Designing a minibinder against an Acidobacteriota lipocalin-like protein

How can a small helical protein grip a surface that mixes oily and aromatic side chains with hydroxyl groups and charges? Burying the oily groups is favorable, but any polar group covered along the way needs a partner to replace the water it loses. The target here is a lipocalin-like domain-containing protein from an Acidobacteriota bacterium, possibly just one domain of it.

Target sequence: MRKYVFGACLVLAASAFGQGARSADPIFGRWMMDQTRSVNNRNGDHAKFPTQHVRILAPEAGGVRNTLADSPTSSPTYSYAAPFDGKDHPDSRTPGKDQTLAHWHLAPDLIVRLQKTDGKASEWVIYTVSSDGKTFTSISWAPSKPDLQDVQVFTRGN

Starting binder, 65 residues: MSFIKDLKEFIKEEGLPDDEIDEELFEKMDPRGRAQFIIYAMKDLDVSSIEDFLNEAYERYKKSK

Predicted starting complex, target first:
């Protein structure tokens, strides 16, 4: 049975002098949306994505910088940083609103995020990557409606 | 390393059936299947209990690295 750290751990181990090691975790990278496998069903309407979103996950200060753009050539829709400490931090994407994000990095290929609005859980997100390190999947849902999901599938870019 | 083992133990401690969590099947799933399995395991539990579990699992993961 292959372990989830196969490709990323091999790169990290081969770079004995490279202490920037977070790039070896397979979940970090520049991810190009596969629109055909992505469906936003948060509203039950199976909405498609009209453009190829680009998501960049990069290690930053004990956490992640998460950047999203609506196309490969557009400016980011957002870019936020958050630590992997499981604590509620203000969501910089929504200044002036009582929204917070908490993140857990539970394996090299697994991040969980919880959003709260006015102190109340409003959205879960799971980020995961395939064993070969080439496919990233983001699934988000409201706690009360786990079957109504926004599913975004990406392939690794450069 | 073994988030799915931690999840199985958590489900058992909460008094829910844990025999549906197959660690070897989880290791073979594609990423969407893994995420759905996690969502299914967590869907009947309250958020604060899940937060406590995630904090403990994260501490074990940090120590394993």
């Amino acid at each position: 049975m292959r372990k989830y750290v196969f490709g990323a751990c091999l790169v990290l181990a081969a770079s004995a002098f490279g202490q920037g090691a977070r790039s070896a975790d397979p979940i970090f990278g520049r991810w190009m949306m596969d629109q055909t496998r992505s469906v936003n069903n948060r509203n039950g309407d199976h909405a498609k994505f009209p453009t190829q979103h680009v998501r960049i996950l990069a290690p930053e200060a004990g956490g992640v910088r998460n950047t999203l753009a609506d196309s490969p050539t557009s400016s980011p829709t957002y870019s936020y940083a958050a630590p992997f400490d499981g604590k509620d931090h203000p969501d910089s994407r929504t200044p002036g609103k009582d929204q917070t994000l908490a993140h857990w990095h539970l394996a090299p290929d697994l991040i969980v995020r919880l959003q709260k609005t006015d102190g109340k859980a409003s959205e879960w997100v799971i980020y995961t990557v395939s064993s070969d390190g080439k496919t990233f999947t983001s699934i988000s849902w409201a706690p009360s409606k786990p079957d109504l999901q926004d599913v975004q599938v990406f392939t690794r870019g450069n | 390393m073994s988030f799915i083992k931690d999840l199985k133990e958590f489900i058992k401690e909460e008094g829910l059936p844990d025999d549906e969590i197959d660690e070897e099947l989880f290791e073979k799933m594609d990423p969407r299947g893994r995420a759905q399995f996690i969502i299914y395991a967590m869907k009947d539990l309250d958020v604060s209990s899940i937060e406590d579990f995630l904090n403990e699992a994260y501490e074990r993961y940090k120590k394993s690295k």

All structures and binding outcomes here come from computation, and none has been measured. Every change is made in the binder and judged against the reference, meaning the best design so far, initially the starting binder.

Trial 1. Binder Q36, in helix 3, hydrogen-bonds to target Q149, while Y61, in helix 4, lies across target H105, L106, A107 and P108. What do Q36F and Y61S do together? Result: The variant is predicted to bind much more weakly. F36 finds no lasting partner, and S61 only grazes L106. Losing the broad aromatic contact, the hydrogen bond or both could explain the drop.

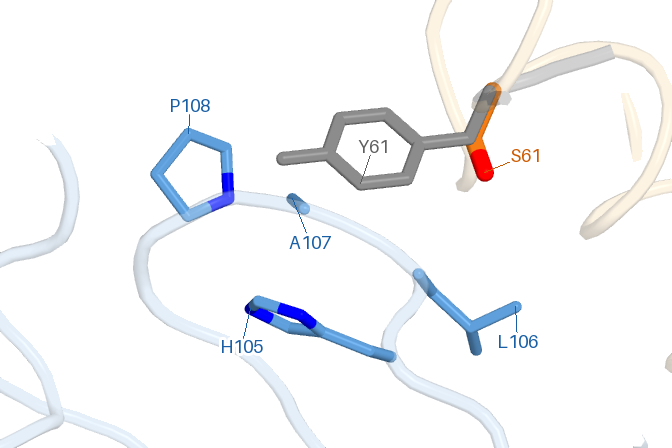
Y61S beside target H105, L106, A107 and P108, with the old side chain gray, the new one orange and target residues blue. Dashes in these pictures mark polar contacts in a single prediction; the text goes by what most predictions agree on, which may be fewer bonds.

Trial 2. In binder helix 4, V47 touches target A121 and W124; Y58 touches target F84, W104 and H105 and hydrogen-bonds to the F84 backbone. How does the design fare with V47S and Y58E? Result: Predicted binding is about unchanged, and the reference stays. S47 makes little contact, but E58 still meets F84 and W104 and bonds to the H105 backbone. Binder K62 takes over the F84 bond, possibly compensating.

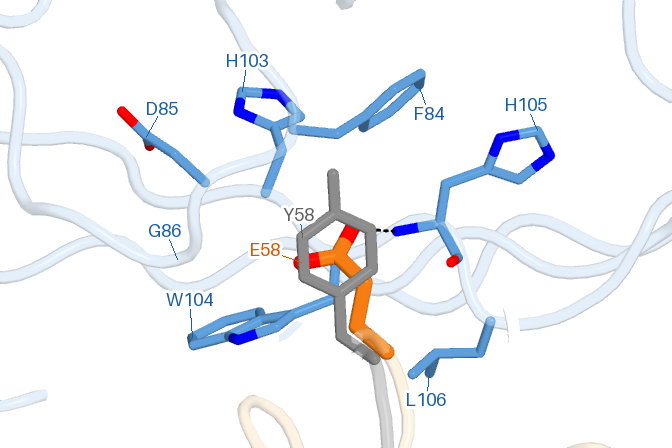
Y58E near target F84, W104 and H105.

Trial 3. Binder F3, in helix 1, rests against target L106 and L110. E51, in helix 4, touches target W104 and L114 and forms a salt bridge with K116, though it also sits near the like-charged D88. What follows from F3Y and E51L? Result: This pair is predicted to bind far more weakly. Y3 trades L106 for A107, and L51 keeps only W104. A hydroxyl may suit the leucine patch poorly, and leucine cannot form the salt bridge; either could be responsible.

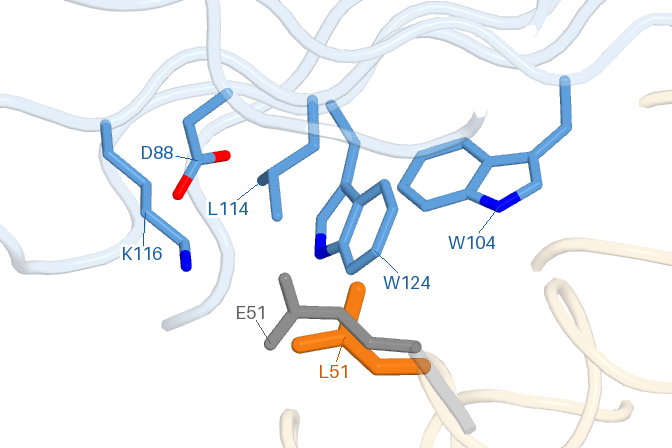
E51L among target D88, W104, L114 and K116.

Trial 4. In binder helix 3, P31 sits against target T128, V129 and S130, and I39 against target W141. What is the effect of P31N with I39K? Result: The design is predicted to bind more tightly and becomes the reference. N31 hydrogen-bonds to T128, T137 and the T135 backbone, with its own backbone joining in. K39 retains W141 and adds bonds to Q149 and the P146 backbone. Both plausibly satisfy polar groups that the old side chains could not, so the credit cannot be divided.

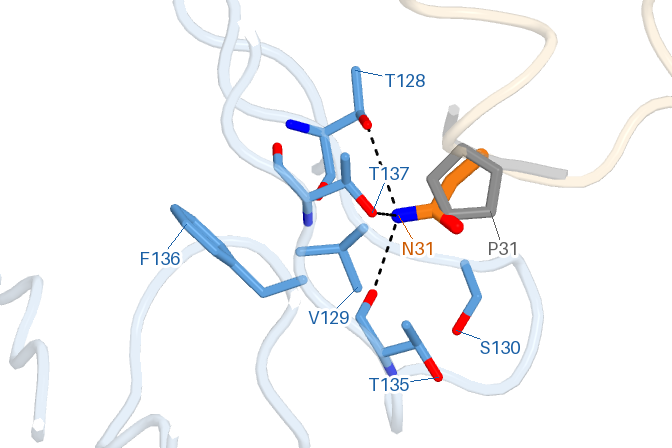
P31N beside target T128, V129, S130, T135 and T137.

Trial 5. Binder A57, in helix 4, brushes target L106, and Y58 contacts target F84 and W104. What happens with A57G and Y58P? Result: The variant is expected to bind more weakly. Neither new residue holds a contact, and binder Y61 loses H105 and L106. Glycine makes a helix more flexible and proline interrupts its backbone hydrogen bonding, so helix 4 is probably disturbed.

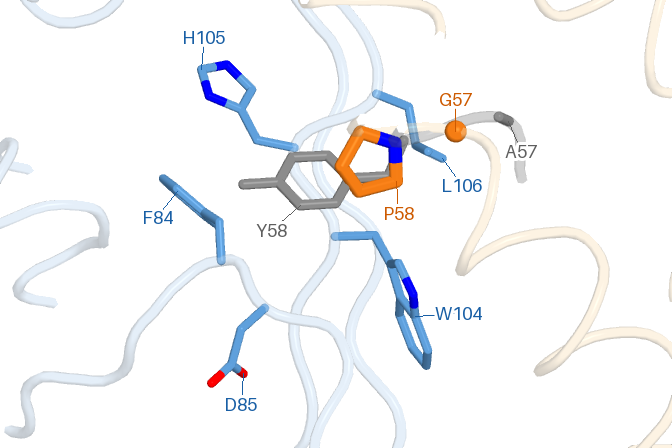
A57G and Y58P near target F84, W104 and L106.

Trial 6. Binder R32, in helix 3, bonds to the backbone of target R37 and touches T137 and V151. Y58 again meets target F84 and W104. Where do R32V and Y58A leave the design? Result: Computed binding hardly moves, so the reference is retained. V32 makes only glancing contacts, and A58 keeps W104 alone. Neither large side chain appears essential, and arginine's bond may be offset by its nearness to the positive R37.

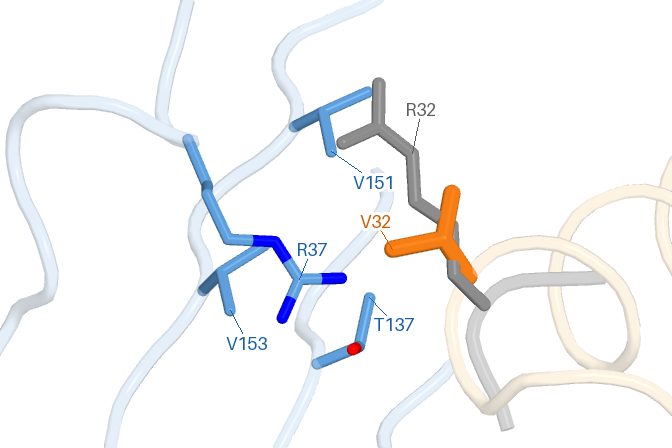
R32V facing target R37, T137, V151 and V153.

Trial 7. Binder A35, in helix 3, touches target I139; L54, in helix 4, touches target W104 and W124. What comes of A35K and L54M? Result: The pair is predicted to bind much more weakly. K35 reaches I126, T128, T137 and I139, bonding to T137, while M54 exchanges W124 for L106 and V112. Binder N31 and R32 both lose hydrogen bonds. Despite its added contacts, lysine may crowd helix 3 and bury a charge, though methionine may also contribute.

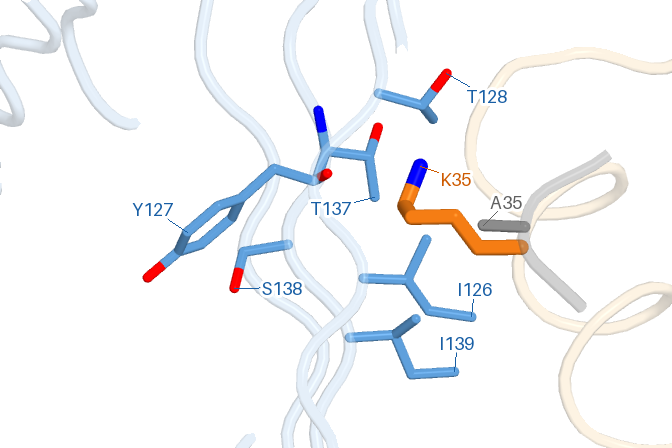
A35K among target I126, T128, T137 and I139.

Trial 8. Binder F3 contacts target L106 and L110, and I38, in helix 3, contacts target L110 and I126. How do F3W and I38L compare with the reference? Result: They are predicted to bind more weakly. W3 keeps only L110, L38 keeps only I126, and binder N31 loses part of its hydrogen bonding. Both replacements are hydrophobic, which suggests that shape matters on this patch too.

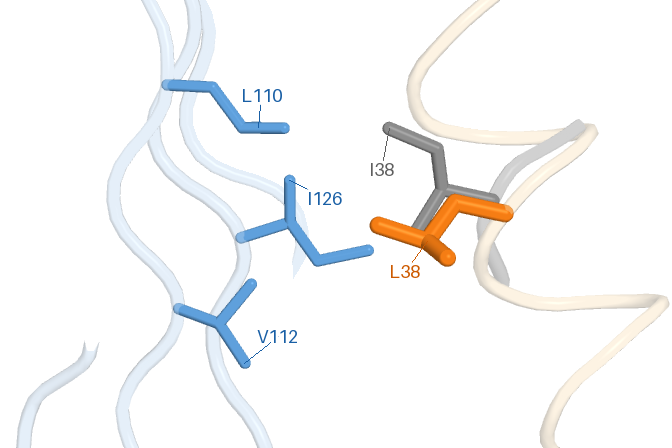
I38L beside target L110, V112 and I126.

Trial 9. Binder A35 lies against target I139, and I50, in helix 4, against target W124. What do A35W and I50W bring? Result: Far weaker binding is predicted. W35 meets I126 instead of I139, while W50 stays on W124. Binder N31, R32 and Q36 all lose contacts, consistent with a bulky ring at 35 displacing helix 3, although the effect of W50 is not separated.

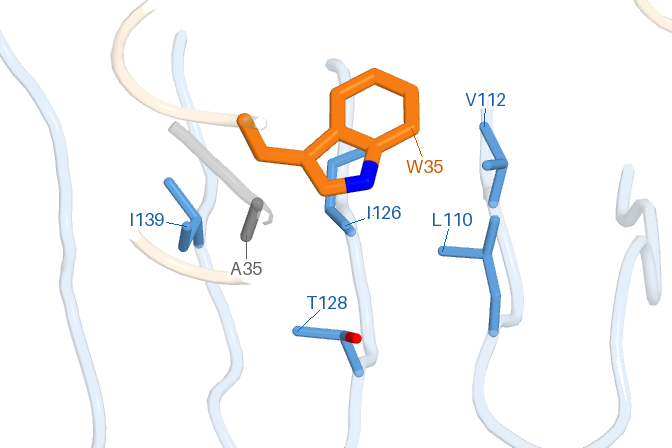
A35W near target I126, T128 and I139.

Trial 10. Binder N31 hydrogen-bonds to target T128, T135 and T137, and L54 sits against target W104 and W124. What is the outcome of N31I with L54M? Result: In the prediction, the variant binds more weakly. I31 touches S130, T135 and T137 without hydrogen bonding, and M54 again leaves W124 for L106 and V112. Covering hydroxyl groups with hydrocarbon is a likely cost, but L54M may share the blame.

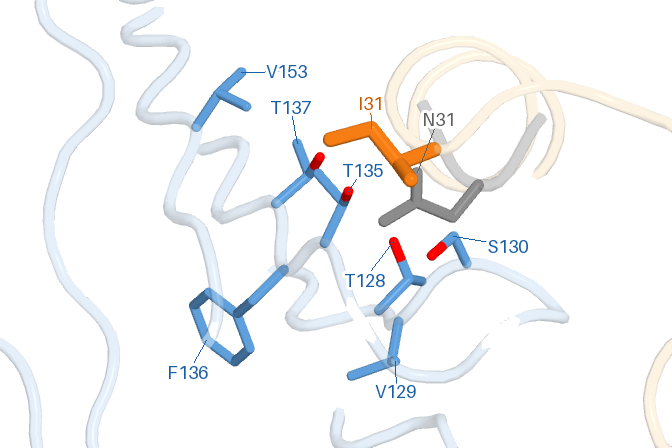
N31I beside target T128, S130, T135 and T137.

Trial 11. Binder N31 bonds to those same target threonines, while R32 bonds to the backbone of target R37 and touches T137 and V151. How does the design respond to N31S and R32E? Result: It is predicted to bind more tightly, and this variant is the new reference. S31 keeps bonds to T128 and T137 and adds contact with F136. E32 bonds through its backbone to T137 and forms a salt bridge with R37, as binder D30 now does too. Turning charge repulsion into attraction probably helps, and the compact serine may allow a closer fit.

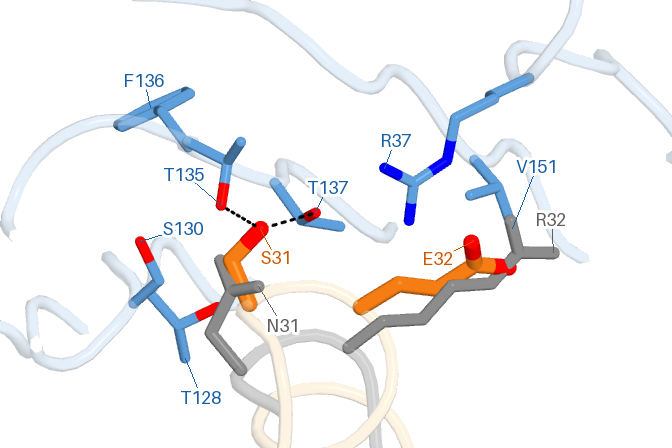
N31S and R32E with target R37, T128, F136 and T137.

Trial 12. Binder Y58 contacts target F84, W104 and H105, and Y61 covers the target from H105 to P108. What do Y58E and Y61F do? Result: Predicted affinity stays level, leaving the reference in place. E58 bonds to the H105 backbone, with binder K62 again bonding to F84. F61 preserves the tyrosine's contacts, suggesting that the ring matters more than the hydroxyl at 61.

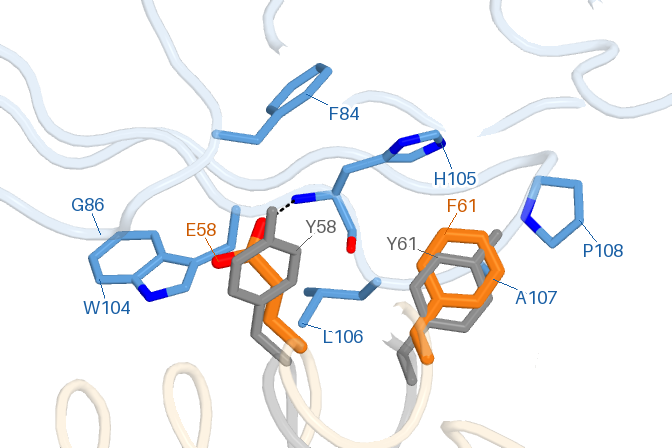
Y58E and Y61F along target F84, W104, H105, L106 and P108.

Trial 13. Binder V47 touches target A121, W124 and P143, while A57 just reaches target L106. What is expected of V47I and A57I? Result: The variant is modelled to bind about as tightly as the reference, which stands. I57 meets L106 more fully, but I47 loses W124. Small gains and losses may cancel at these apparently tolerant positions.

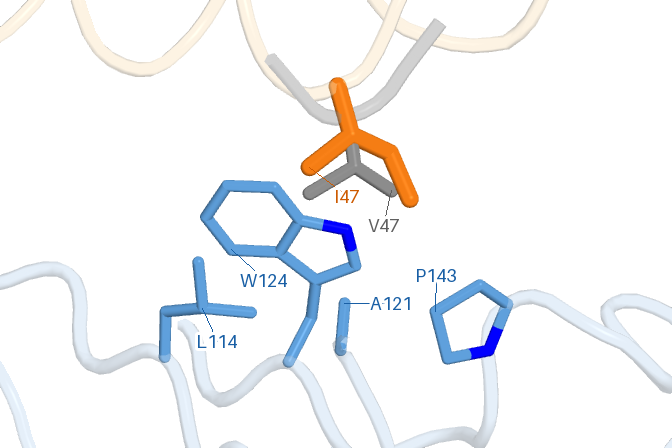
V47I near target A121, W124 and P143.

Trial 14. Binder I50 touches target W124, and E51 pairs with target K116 while lying near D88. What follows from I50L and E51R? Result: There is no clear change in predicted binding, and neither change is kept. L50 retains W124. R51 forms a salt bridge with D88, bonds to the G86 backbone and touches W104, but now lies near the like-charged K116. Either charge at 51 seems to get both attraction and repulsion.

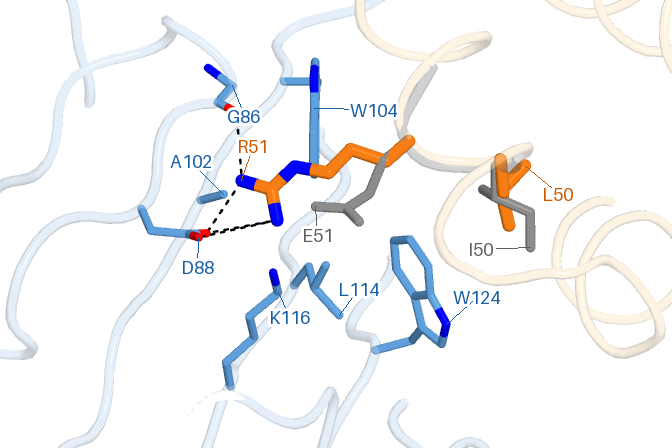
I50L and E51R with target G86, D88, K116 and W124.

Trial 15. Binder M1, at the chain's start, skims target A107 and D109, and A57 skims target L106. How do M1Q and A57N fare? Result: The pair is expected to bind more weakly. Q1 has no stable contact, while N57 presses against L106. A polar amide beside leucine, with a poorer helix propensity than alanine, may be costly, but these sparse contacts do not settle the cause.

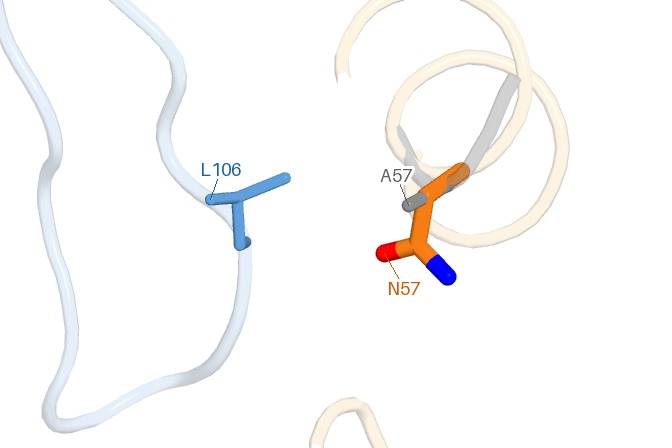
A57N next to target L106.

Trial 16. Binder F3 lies on target L106 and L110, and A35 on target I139. What happens with F3Q and A35P? Result: The design is predicted to bind much more weakly, and no reliable bound arrangement emerges. New contacts therefore cannot be assigned. Glutamine removes a hydrophobic ring and proline may kink helix 3; either could undermine the interface.

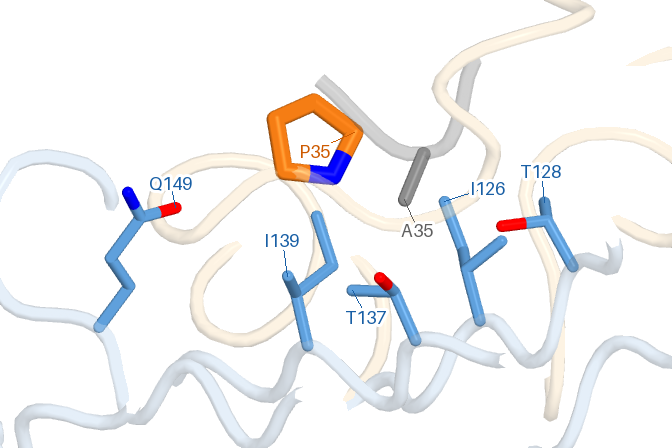
A35P, with the variant laid onto the earlier design's pose, near target I126, T128 and I139.

Trial 17. Binder S31 bonds to target T128 and T137. K39 touches target I139 and W141 and bonds to Q149 and the P146 backbone. What is the effect of S31Q and K39T? Result: Predicted binding weakens. Q31 keeps the T137 bond but loses that to T128, neighboring binder E32 and R34 lose bonds, and T39 retains only W141. Glutamine may be too long for its site, and threonine too short to reach lysine's partners.

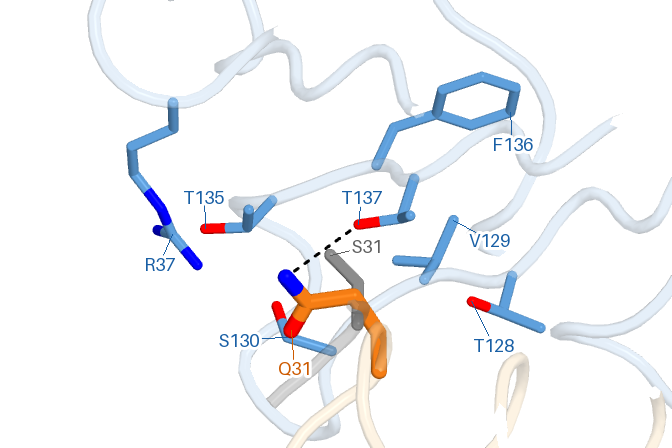
S31Q among target T128, S130, T135 and T137.

Trial 18. Binder R34, in helix 3, forms a salt bridge with target D109, touches T128 and S131 and bonds to the V129 backbone. Y58 contacts target F84, W104 and H105. What do R34K and Y58H yield? Result: Binding is predicted to be much the same, and the reference holds. K34 keeps the salt bridge and bonds to S131, while H58 bonds to the F84 and H105 backbones. Each seems to preserve its predecessor's main role.

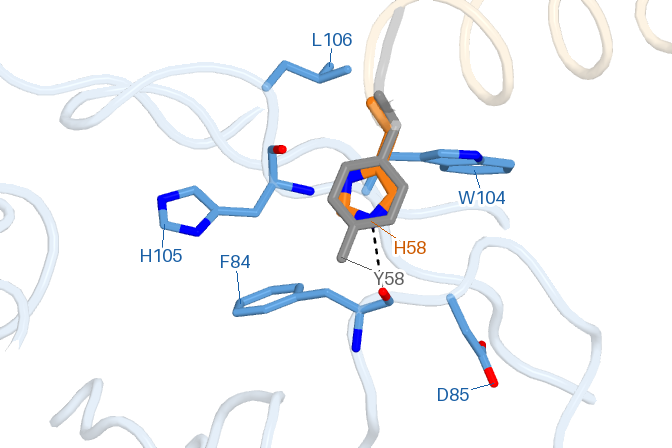
Y58H beside target F84, W104 and H105.

Trial 19. Binder Q36 bonds to target Q149, and Y58 bonds to the backbone of target F84 and touches W104 and H105. Where do Q36L and Y58L lead? Result: Predicted affinity is essentially unaltered, so the reference remains. L36 touches I139, and L58 touches D85 and W104. Both hydrogen bonds look replaceable, which points toward Y61S as a cause of the loss in trial 1 without clearing the bulkier F36.

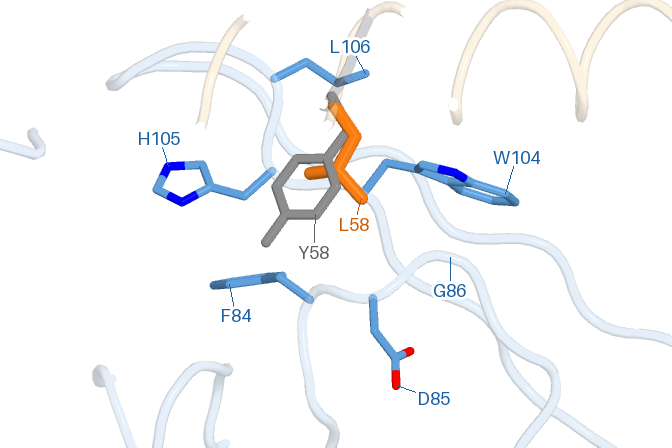
Y58L near target F84, D85 and W104.

The best design overall comes from trial 11. It differs from the start by P31S, R32E and I39K, is predicted to bind more tightly, and has a confidently modelled interface.

Final binder: MSFIKDLKEFIKEEGLPDDEIDEELFEKMDSEGRAQFIKYAMKDLDVSSIEDFLNEAYERYKKSK

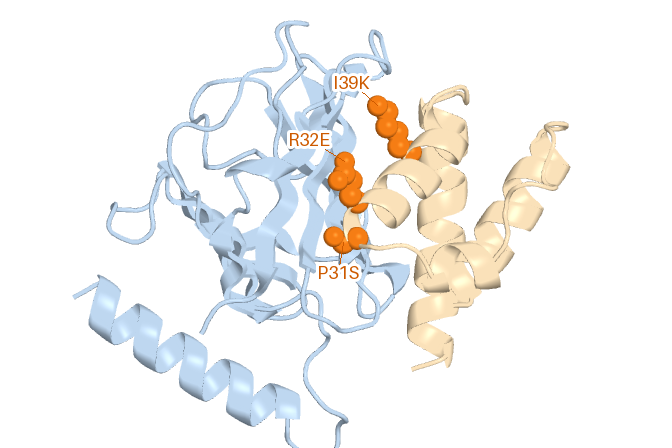
The whole final complex, with the target pale blue, the binder pale orange and the side chains that differ from the start as orange spheres.

What does this target want from a binder? Since changes came in pairs, individual preferences are inferences. Along binder helix 3, the predictions favor a compact hydrogen-bonding residue at 31 for the target's threonines, an acid at 32 facing target R37, and a positive charge at 34 for target D109. They also favor alanine at 35 and lysine at 39, whose long chain lies along target W141 while its tip reaches polar partners.

The hydrophobic side of the interface appears best served by binder F3 and I38 around target L110, L54 against target W104 and W124, and an aromatic ring at 61 over target H105 to P108. Binder 51 tolerates either charge, 47 accepts serine or isoleucine, and 58 accepts glutamate, alanine, histidine or leucine. The predictions argue against bulk at 35, isoleucine or glutamine at 31, proline within the contacting helices, and losing the phenylalanine at 3 or the ring at 61.